User: The target is the HicB-like antitoxin of toxin-antitoxin system domain-containing protein from Lysobacter.

Target sequence: MQYFAFVERDANRRYSITLPDFPGCVTEATSLSGITDAAQQAVSVHLARCVTPLGKPLRAEMLPPSFDTREGYWMLVDMAPVIETYPPGVGW

Starting antibody Fv, numbered sequentially along each chain: VH: QVQLVQSGAEVKKPGASVKVSCKASGFTSGSRRIHWVRQAPGQRLEWMGWIRLSDGDTIYDAKFQGRVTITRDTSASTAYMELSSLRSEDTAVYYCARYDVAIEELDVWGQGTLVTVSS VL: DIVMTQSPDSLAVSLGERATINCKSSQSLSSNYPYGDYLAWYQQKPGQPPKLLIYWTSIRASGVPDRFSGSGSGTDFTLTISSLQAEDVAVYYCKQSLNKHTFGGGTKVEIK

Backbone model:
């Protein structure tokens, strides 16, 4: 299960990570190698707070068009570790 | 702690120019945009434009195109807004604001700079 | 340009009662993004800069009390304060960000 993450590096080598599939889900990482873990942790916290069912990943054409004017790049993040901690049967 | 601190109030005559500074402190802002928004007394907020601090790229609202110039000094973590050919209707509080890429909105605002244009 | 129209211009509400503010845009603020439209709400108290309350139509900014909620879609949007507190006396602005940035005319909220 792959979700888009938009990554922007600031002047102090911190990475801002935005996850459009989870509105308001924002986080940072201090290294490239930490981006996936930071994104997974932020989504885990987000899901615990909002009780929103995990939907299908957005397709590229569904991403917010405002990102076209931002300086950064898209990457895919696997959310399988987050989903595995989600209680089965919630939302059946 | 993230702050935007603006230069002090200014009094100008019609036809003059004004340059307002906006210094960022307590955060990393090299790749972020600084927006400028003004508010005339008793009026709505009016967006003027932005600058991206990393490369100096700018966008201006058409109303201000040709009169506004937004610049930056990355070594001082400071943005500047210069408005030329001032008129009495340019009397307003001028704000700078940080565009937070994570929420795509203006999350940190400067304290405002009153610019008074009178003859 | 997208025109933003707020109603009412002013509103007097008793403490603990519901305040409702409407915002209408001249064009749809929707895109292919399914989780919200390009609409935000700001609070401004006298002598202070604006403060972000709501973005993406309904998402509360960090530190904003849950008595503030946003709703709507397309061209019609609402800010609701479910139980008005004394510190909520302010002017409230909607803002679109689909094409540049345009603020509404503001709604002054006072205690009755």
């Amino acid at each position: 299960m792959q979700y888009f993450a938009f990554v922007e590096r600031d002047a102090n080598r911190r990475y801002s990570i935005t996850l459009p599939d989870f509105p308001g889900c924002v986080t940072e990482a201090t290294s490239l190698s930490g981006i996936t873990d930071a994104a997974q942790q932020a989504v885990s916290v987000h899901l615990a707070r909002c009780v929103t069912p995990l939907g299908k990943p957005l397709r590229a054409e569904m991403l917010p068009p405002s990102f076209d004017t931002r300086e950064g790049y898209w990457m895919l993040v696997d959310m399988a570790p987050v989903i595995e901690t989600y209680p089965p049967g919630v939302g059946w | 702690q993230v702050q935007l601190v603006q230069s002090g109030a200014e009094v100008k005559k019609p036809g003059a120019s004004v340059k307002v500074s906006c210094k960022a402190s307590g955060f990393t802002s090299g790749s972020r945009r600084i927006h400028w928004v003004r508010q005339a007394p008793g009026q709505r907020l009016e967006w003027m434009g932005w600058i991206r601090l990393s490369d100096g790229d700018t966008i201006y609202d058409a109303k201000f195109q040709g009169r506004v110039t937004i610049t930056r000094d990355t070594s001082a973590s400071t943005a500047y807004m210069e408005l030329s050919s001032l008129r009495s209707e340019d009397t307003a509080v001028y704000y700078c604001a940080r565009y937070d890429v994570a929420i795509e909105e203006l999350d940190v605002w400067g304290q405002g700079t009153l610019v008074t244009v009178s003859s | 340009d997208i025109v933003m129209t707020q109603s009412p211009d002013s509103l007097a509400v008793s403490l603990g009662e519901r305040a409702t503010i409407n915002c209408k845009s001249s064009q749809s603020l929707s895109s292919n993004y399914p989780y919200g439209d390009y609409l935000a709400w700001y609070q401004q108290k006298p002598g202070q800069p604006p403060k972000l309350l709501i973005y993406w139509t309904s998402i509360r900014a960090s530190g904003v009390p849950d008595r503030f909620s946003g709703s709507g879609s397309g061209t019609d949007f609402t800010l609701t304060i479910s139980s008005l507190q004394a510190e909520d006396v302010a002017v409230y602005y909607c803002k679109q960000s689909l094409n540049k940035h345009t603020f509404g005319g503001g709604t002054k909220v006072e205690i009755k």

Reply: All structures and mutation effects here are computed predictions, not measurements.

User: What does heavy-chain T28R do alongside light-chain N32D and Y33R?

Reply: This candidate underperforms badly in silico, with no reliable pose. In the baseline, light-chain Asn32 hydrogen-bonds to the target's Glu61 backbone, while Tyr33 bonds to its Pro20 backbone and rests against Pro20, Leu58 and Pro64. Arginine probably suits that nonpolar patch poorly, though any of the mutations could contribute.

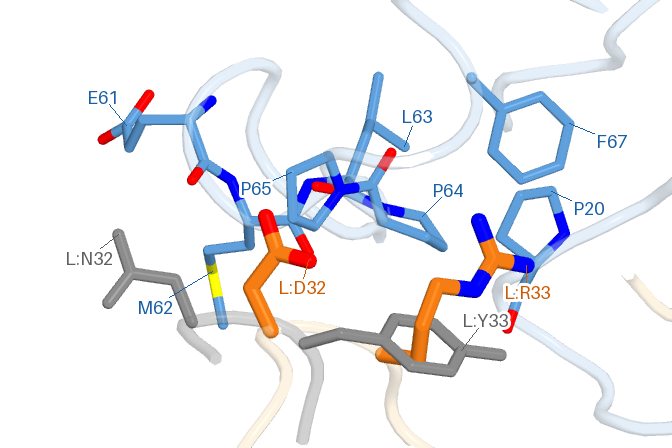
Light-chain Y33R and N32D on the baseline pose near target Pro20 and Glu61, with old side chains gray, new ones orange and target residues blue. Here and below, any dashes link polar atoms that lie close in one sampled model; the text counts only contacts that most of the models share.

User: What about heavy-chain I103V?

Reply: It outperforms the baseline by a wide margin in silico and replaces it. Neither side chain at this CDR-H3 position steadily touches the target, but heavy-chain Arg52 gains a hydrogen bond to the target's Thr69 backbone. The benefit may be indirect, through how the loop settles.

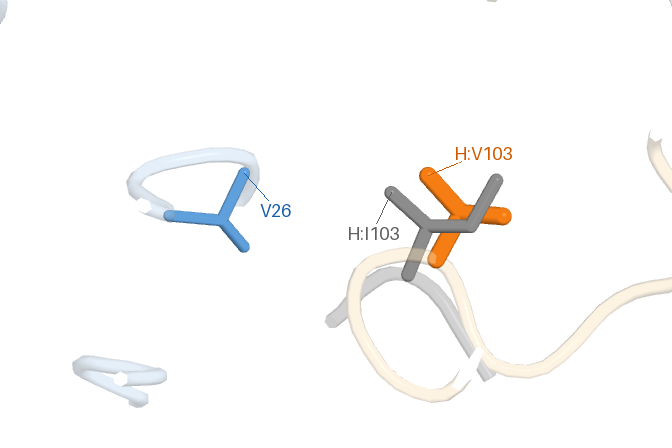
Heavy-chain I103V with target Val26.

User: And heavy-chain D55H with E104Y?

Reply: The pair underperforms severely in silico, leaving the pose uncertain. Heavy-chain Glu104 normally hydrogen-bonds to target Ser66, contacts Phe67 and forms a salt bridge with Arg70. Tyrosine lacks that charge, which may outweigh removing heavy-chain Asp55 from beside the target's acidic Glu71.

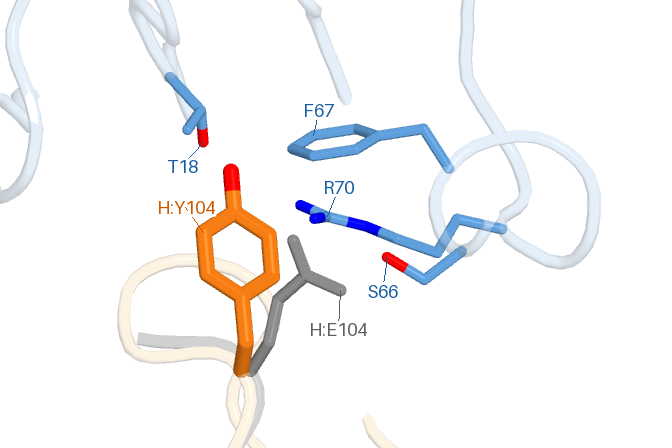
Heavy-chain E104Y on the baseline pose near target Ser66, Phe67 and Arg70.

User: How do heavy-chain R33Y and light-chain Y33F fare?

Reply: They underperform heavily in silico, without a dependable pose. Heavy-chain Arg33 hydrogen-bonds to target Thr69, and light-chain Phe33 keeps the ring but lacks the hydroxyl that could bond to target Pro20. Either change might be responsible.

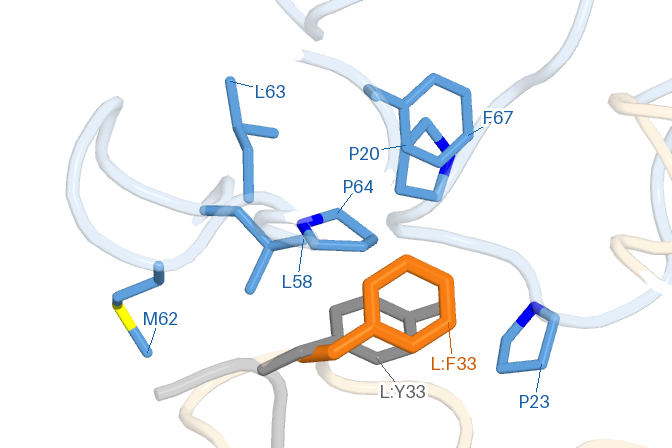
Light-chain Y33F on the baseline pose near target Pro20, Leu58 and Pro64.

User: Suppose heavy-chain S29T and A102Y join light-chain N32G.

Reply: In silico, that candidate underperforms sharply and has no settled pose. Heavy-chain Ala102 sits against target Val26, where tyrosine may be too bulky. Light-chain Gly32 also removes the side chain of the residue bonding to target Glu61.

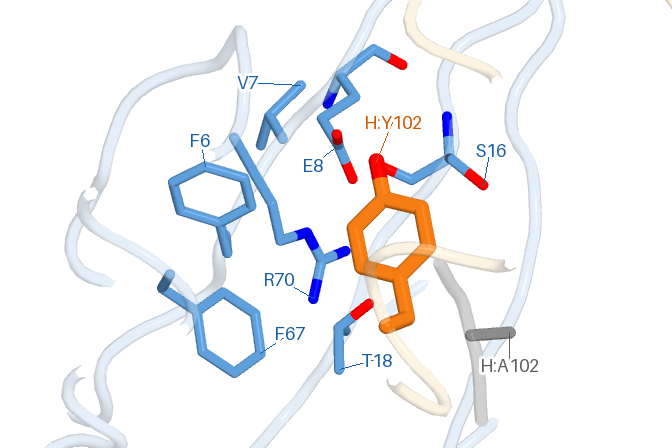
Heavy-chain A102Y on the baseline pose near target Phe6, Thr18 and Phe67.

User: What happens with heavy-chain D55G alone?

Reply: It underperforms in silico. Glycine removes the like-charge pairing with target Glu71, and heavy-chain Arg32 gains a hydrogen bond to target Ser16, so the contacts don't explain the loss. Perhaps aspartate helps shape CDR-H2.

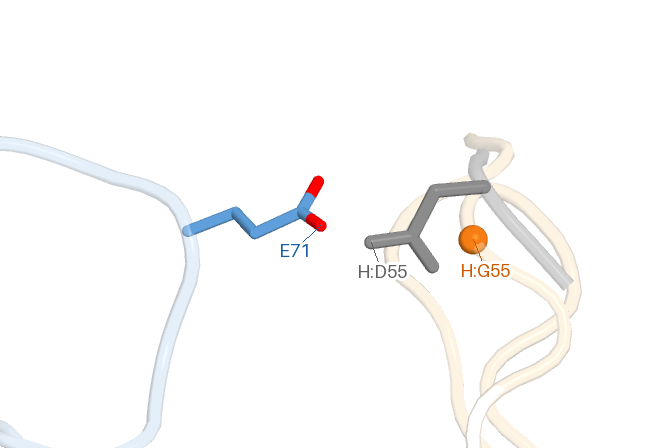
Heavy-chain D55G with target Glu71.

User: How about heavy-chain G30K with light-chain S31V and Y38V?

Reply: The combination underperforms in silico. Heavy-chain Lys30 reaches target Ser16, and light-chain Val31 still touches target Pro65. However, light-chain Val38 loses tyrosine's contact with Pro65 and hydrogen bonds to Ser66, a plausible cost. Heavy-chain Arg33 and Arg52 also trade bonds to target Thr69 for salt bridges with Asp68.

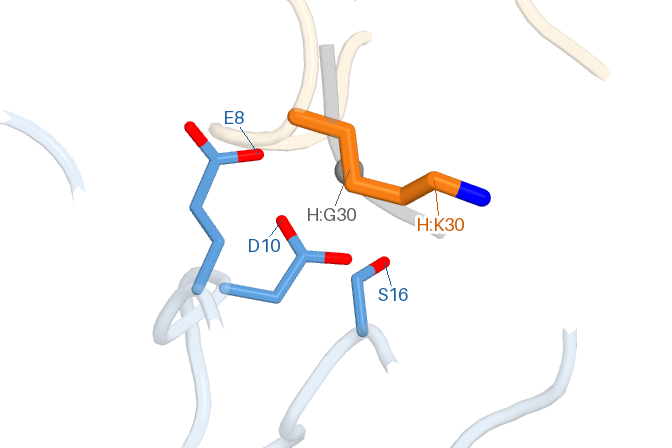
Heavy-chain G30K with target Glu8, Asp10 and Ser16.

User: And heavy-chain R32E, S54N and V101Q?

Reply: These underperform by a large margin in silico. Heavy-chain Glu32 forfeits arginine's salt bridge to target Glu71 and bond to the Arg9 backbone, and heavy-chain Asn54 loses serine's bond to Glu71. Heavy-chain Gln101 hydrogen-bonds to target Glu8, apparently too little compensation for reversing a charge beside an acidic surface.

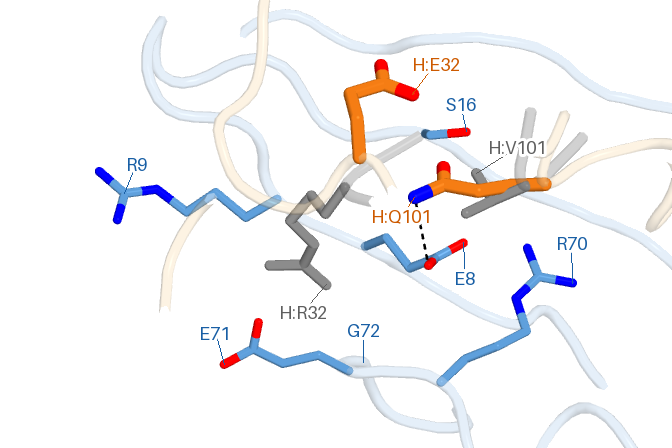
Heavy-chain V101Q and R32E with target Glu8, Arg9, Arg70 and Glu71.

User: What of heavy-chain S29N with light-chain Y35H and Y38Q?

Reply: This candidate greatly underperforms in silico. Heavy-chain Asn29 gains contact with target Asp10, but light-chain His35 loses target Leu58 while keeping Asp21 and Pro23, and light-chain Gln38 only grazes target Ser66. The two tyrosines probably cover this surface better.

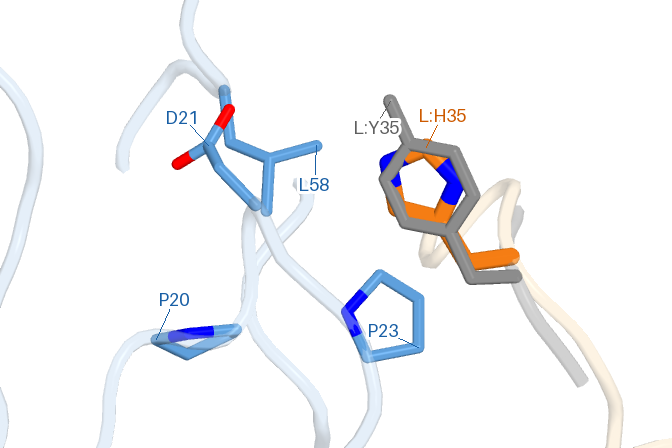
Light-chain Y35H with target Asp21, Pro23 and Leu58.

User: What do light-chain N32Y and Y38P do?

Reply: They underperform drastically in silico, and no trustworthy pose emerges. The original residues hydrogen-bond to target Glu61 and Ser66, respectively. A bulky ring may disrupt the first bond, while proline cannot supply the second and could distort CDR-L1.

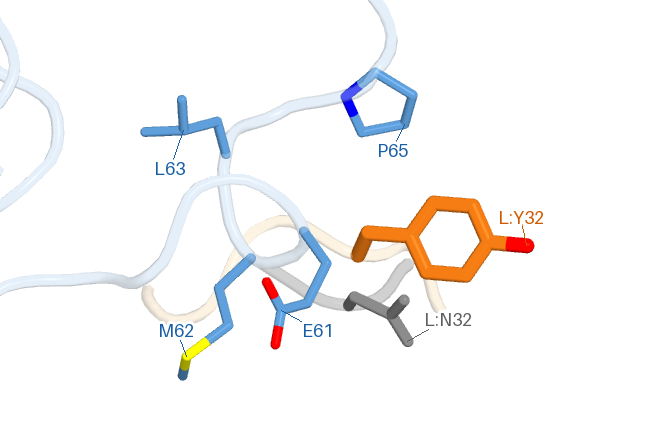
Light-chain N32Y on the baseline pose near target Glu61 and Met62.

User: How do heavy-chain V101I and A102V fare with light-chain Y55D?

Reply: Together they underperform markedly in silico, with the pose unresolved. Heavy-chain Val101 contacts target Glu8 and Arg70, and heavy-chain Ala102 touches target Val26, so enlarging both might crowd them. Light-chain Asp55 also puts a charge where a framework tyrosine brushes target Gly24. The effects can't be separated.

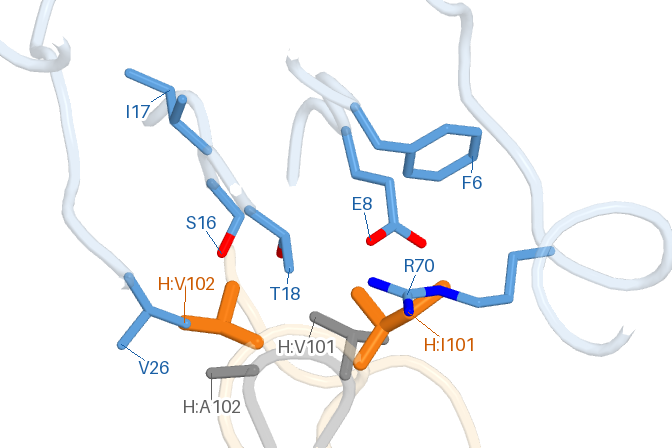
Heavy-chain V101I and A102V on the baseline pose near target Glu8, Val26 and Arg70.

User: And heavy-chain S54Y with light-chain S31V?

Reply: This candidate roughly matches the baseline in silico and isn't carried forward. Heavy-chain Tyr54 exchanges a hydrogen bond to target Glu71 for contact with Asp10 and Ala11, while light-chain Val31 stays against target Pro65. Gains and losses seem to cancel.

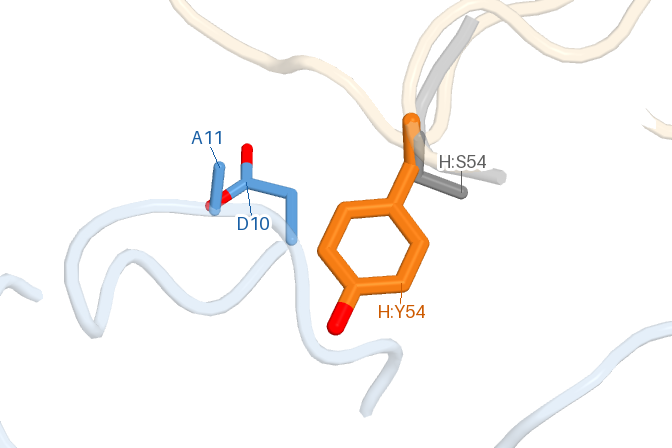
Heavy-chain S54Y near target Asp10 and Ala11, with the old binder overlaid on the new pose.

User: What about heavy-chain T28V with light-chain Y33Q and Y38V?

Reply: It underperforms steeply in silico and lacks a convincing pose. Heavy-chain Thr28 hardly meets the target, so the likelier cause is losing both light-chain rings, which cover target Pro20, Leu58, Pro64 and Pro65.

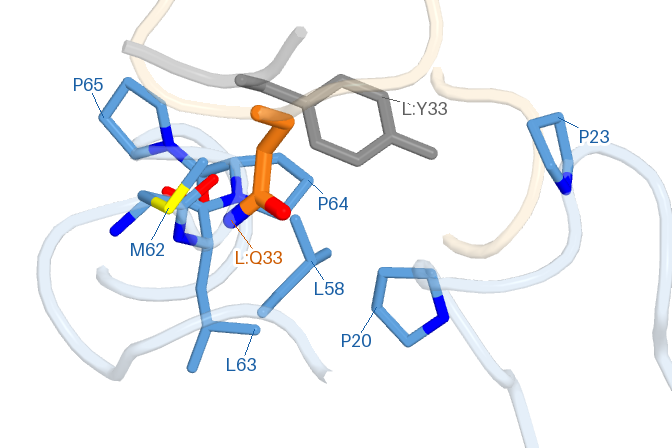
Light-chain Y33Q on the baseline pose near target Pro20, Leu58 and Pro64.

User: What does light-chain S31F do by itself?

Reply: This mutation underperforms severely in silico, with no reliable pose. Light-chain Ser31 lies against target Pro65, and valine keeps that contact in earlier candidates, so phenylalanine is probably too large.

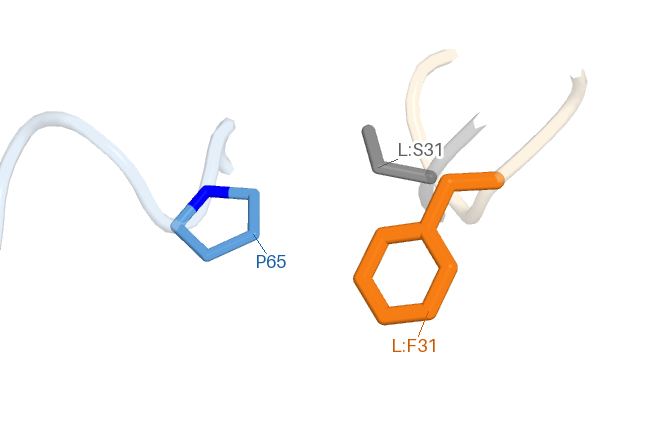
Light-chain S31F with target Pro65.

User: And heavy-chain Y99F with V101I?

Reply: The pair outperforms the baseline in silico and is carried forward. Heavy-chain Ile101 keeps its contact and backbone hydrogen bond with target Arg70, and trades Glu8 for Val26, a better match for a nonpolar side chain. Heavy-chain Ala102 gains target Gly24, and heavy-chain Ser29 bonds to target Glu28. Heavy-chain position 99 makes no steady contact either way, but may contribute indirectly. Isoleucine's earlier poor showing probably reflects the mutations accompanying it.

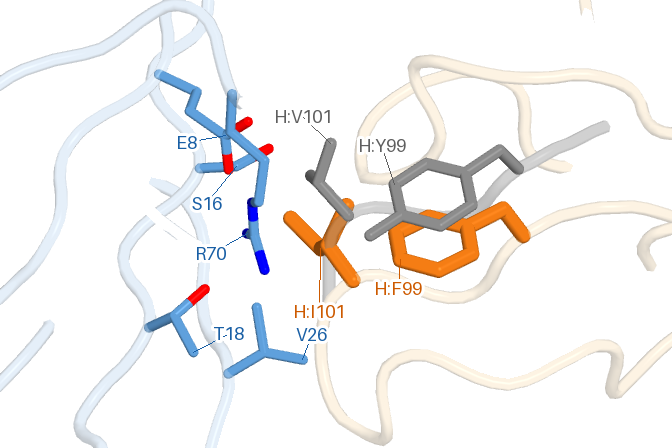
Heavy-chain V101I and Y99F with target Glu8, Val26 and Arg70.

User: What happens with heavy-chain L53R, D100N and E105A?

Reply: In silico, this candidate outperforms the baseline and takes its place. Of the new residues, only heavy-chain Arg53 reaches the target, grazing Glu8 and Glu71. The pose shifts: heavy-chain Ile101 gains target Phe6 and Ser66, while heavy-chain Arg33 loses target Thr69 and heavy-chain Arg52 nears the like-charged target Arg70. All three mutations make the binder less negative, which may suit this acidic surface.

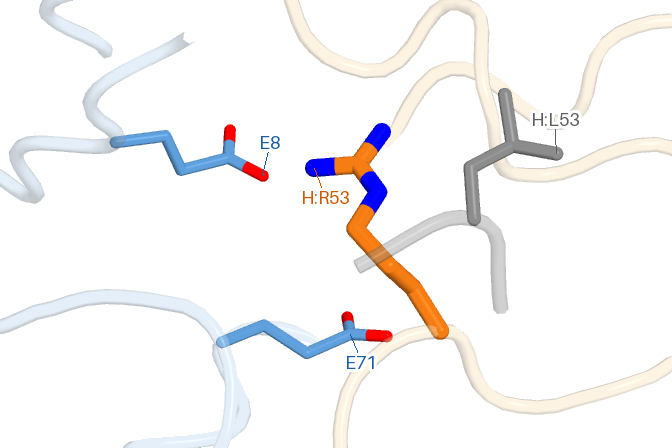
Heavy-chain L53R near target Glu8 and Glu71, with the old binder overlaid on the new pose.

User: Which design is best overall?

Reply: That last candidate, which far outperforms the start in silico and has a confidently predicted interface. It carries heavy-chain L53R, Y99F, D100N, V101I, I103V and E105A, with the light chain unchanged.

Final sequence: VH: QVQLVQSGAEVKKPGASVKVSCKASGFTSGSRRIHWVRQAPGQRLEWMGWIRRSDGDTIYDAKFQGRVTITRDTSASTAYMELSSLRSEDTAVYYCARFNIAVEALDVWGQGTLVTVSS VL: DIVMTQSPDSLAVSLGERATINCKSSQSLSSNYPYGDYLAWYQQKPGQPPKLLIYWTSIRASGVPDRFSGSGSGTDFTLTISSLQAEDVAVYYCKQSLNKHTFGGGTKVEIK

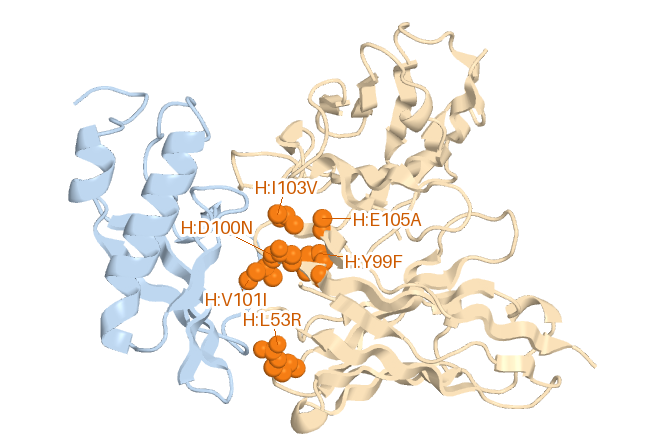
The final complex, with the target pale blue, the binder pale orange and side chains differing from the start as orange spheres.

User: What does this target want from a binder?

Reply: The predictions favor ring-shaped side chains over the target's Pro20, Pro23, Leu58, Met62 and Pro64, supplied by light-chain Tyr33, Pro34, Tyr35, Tyr55 and Trp56. Light-chain Asn32, Tyr33 and Tyr35 add hydrogen bonds to the target backbone at Glu61, Pro20 and Asp21.

In the heavy chain, they favor nonpolar Ile101 against target Phe6 and Phe67, small Ala102 against target Gly24, and Phe99 and hydrogen-bonding Glu104 at target Ser66. Heavy-chain Arg33 and Arg52 provide positive charge for target Glu71 and Asp68, respectively. Valine is favored at heavy-chain 103, despite making no steady contact.

The predictions argue against phenylalanine at light-chain 31 and glycine at heavy-chain 55. Less certainly, since the mutations come in groups, they disfavor replacing light-chain Asn32 or the CDR-L1 tyrosines, enlarging heavy-chain Ala102, or swapping out heavy-chain Arg32, Arg33 or Glu104.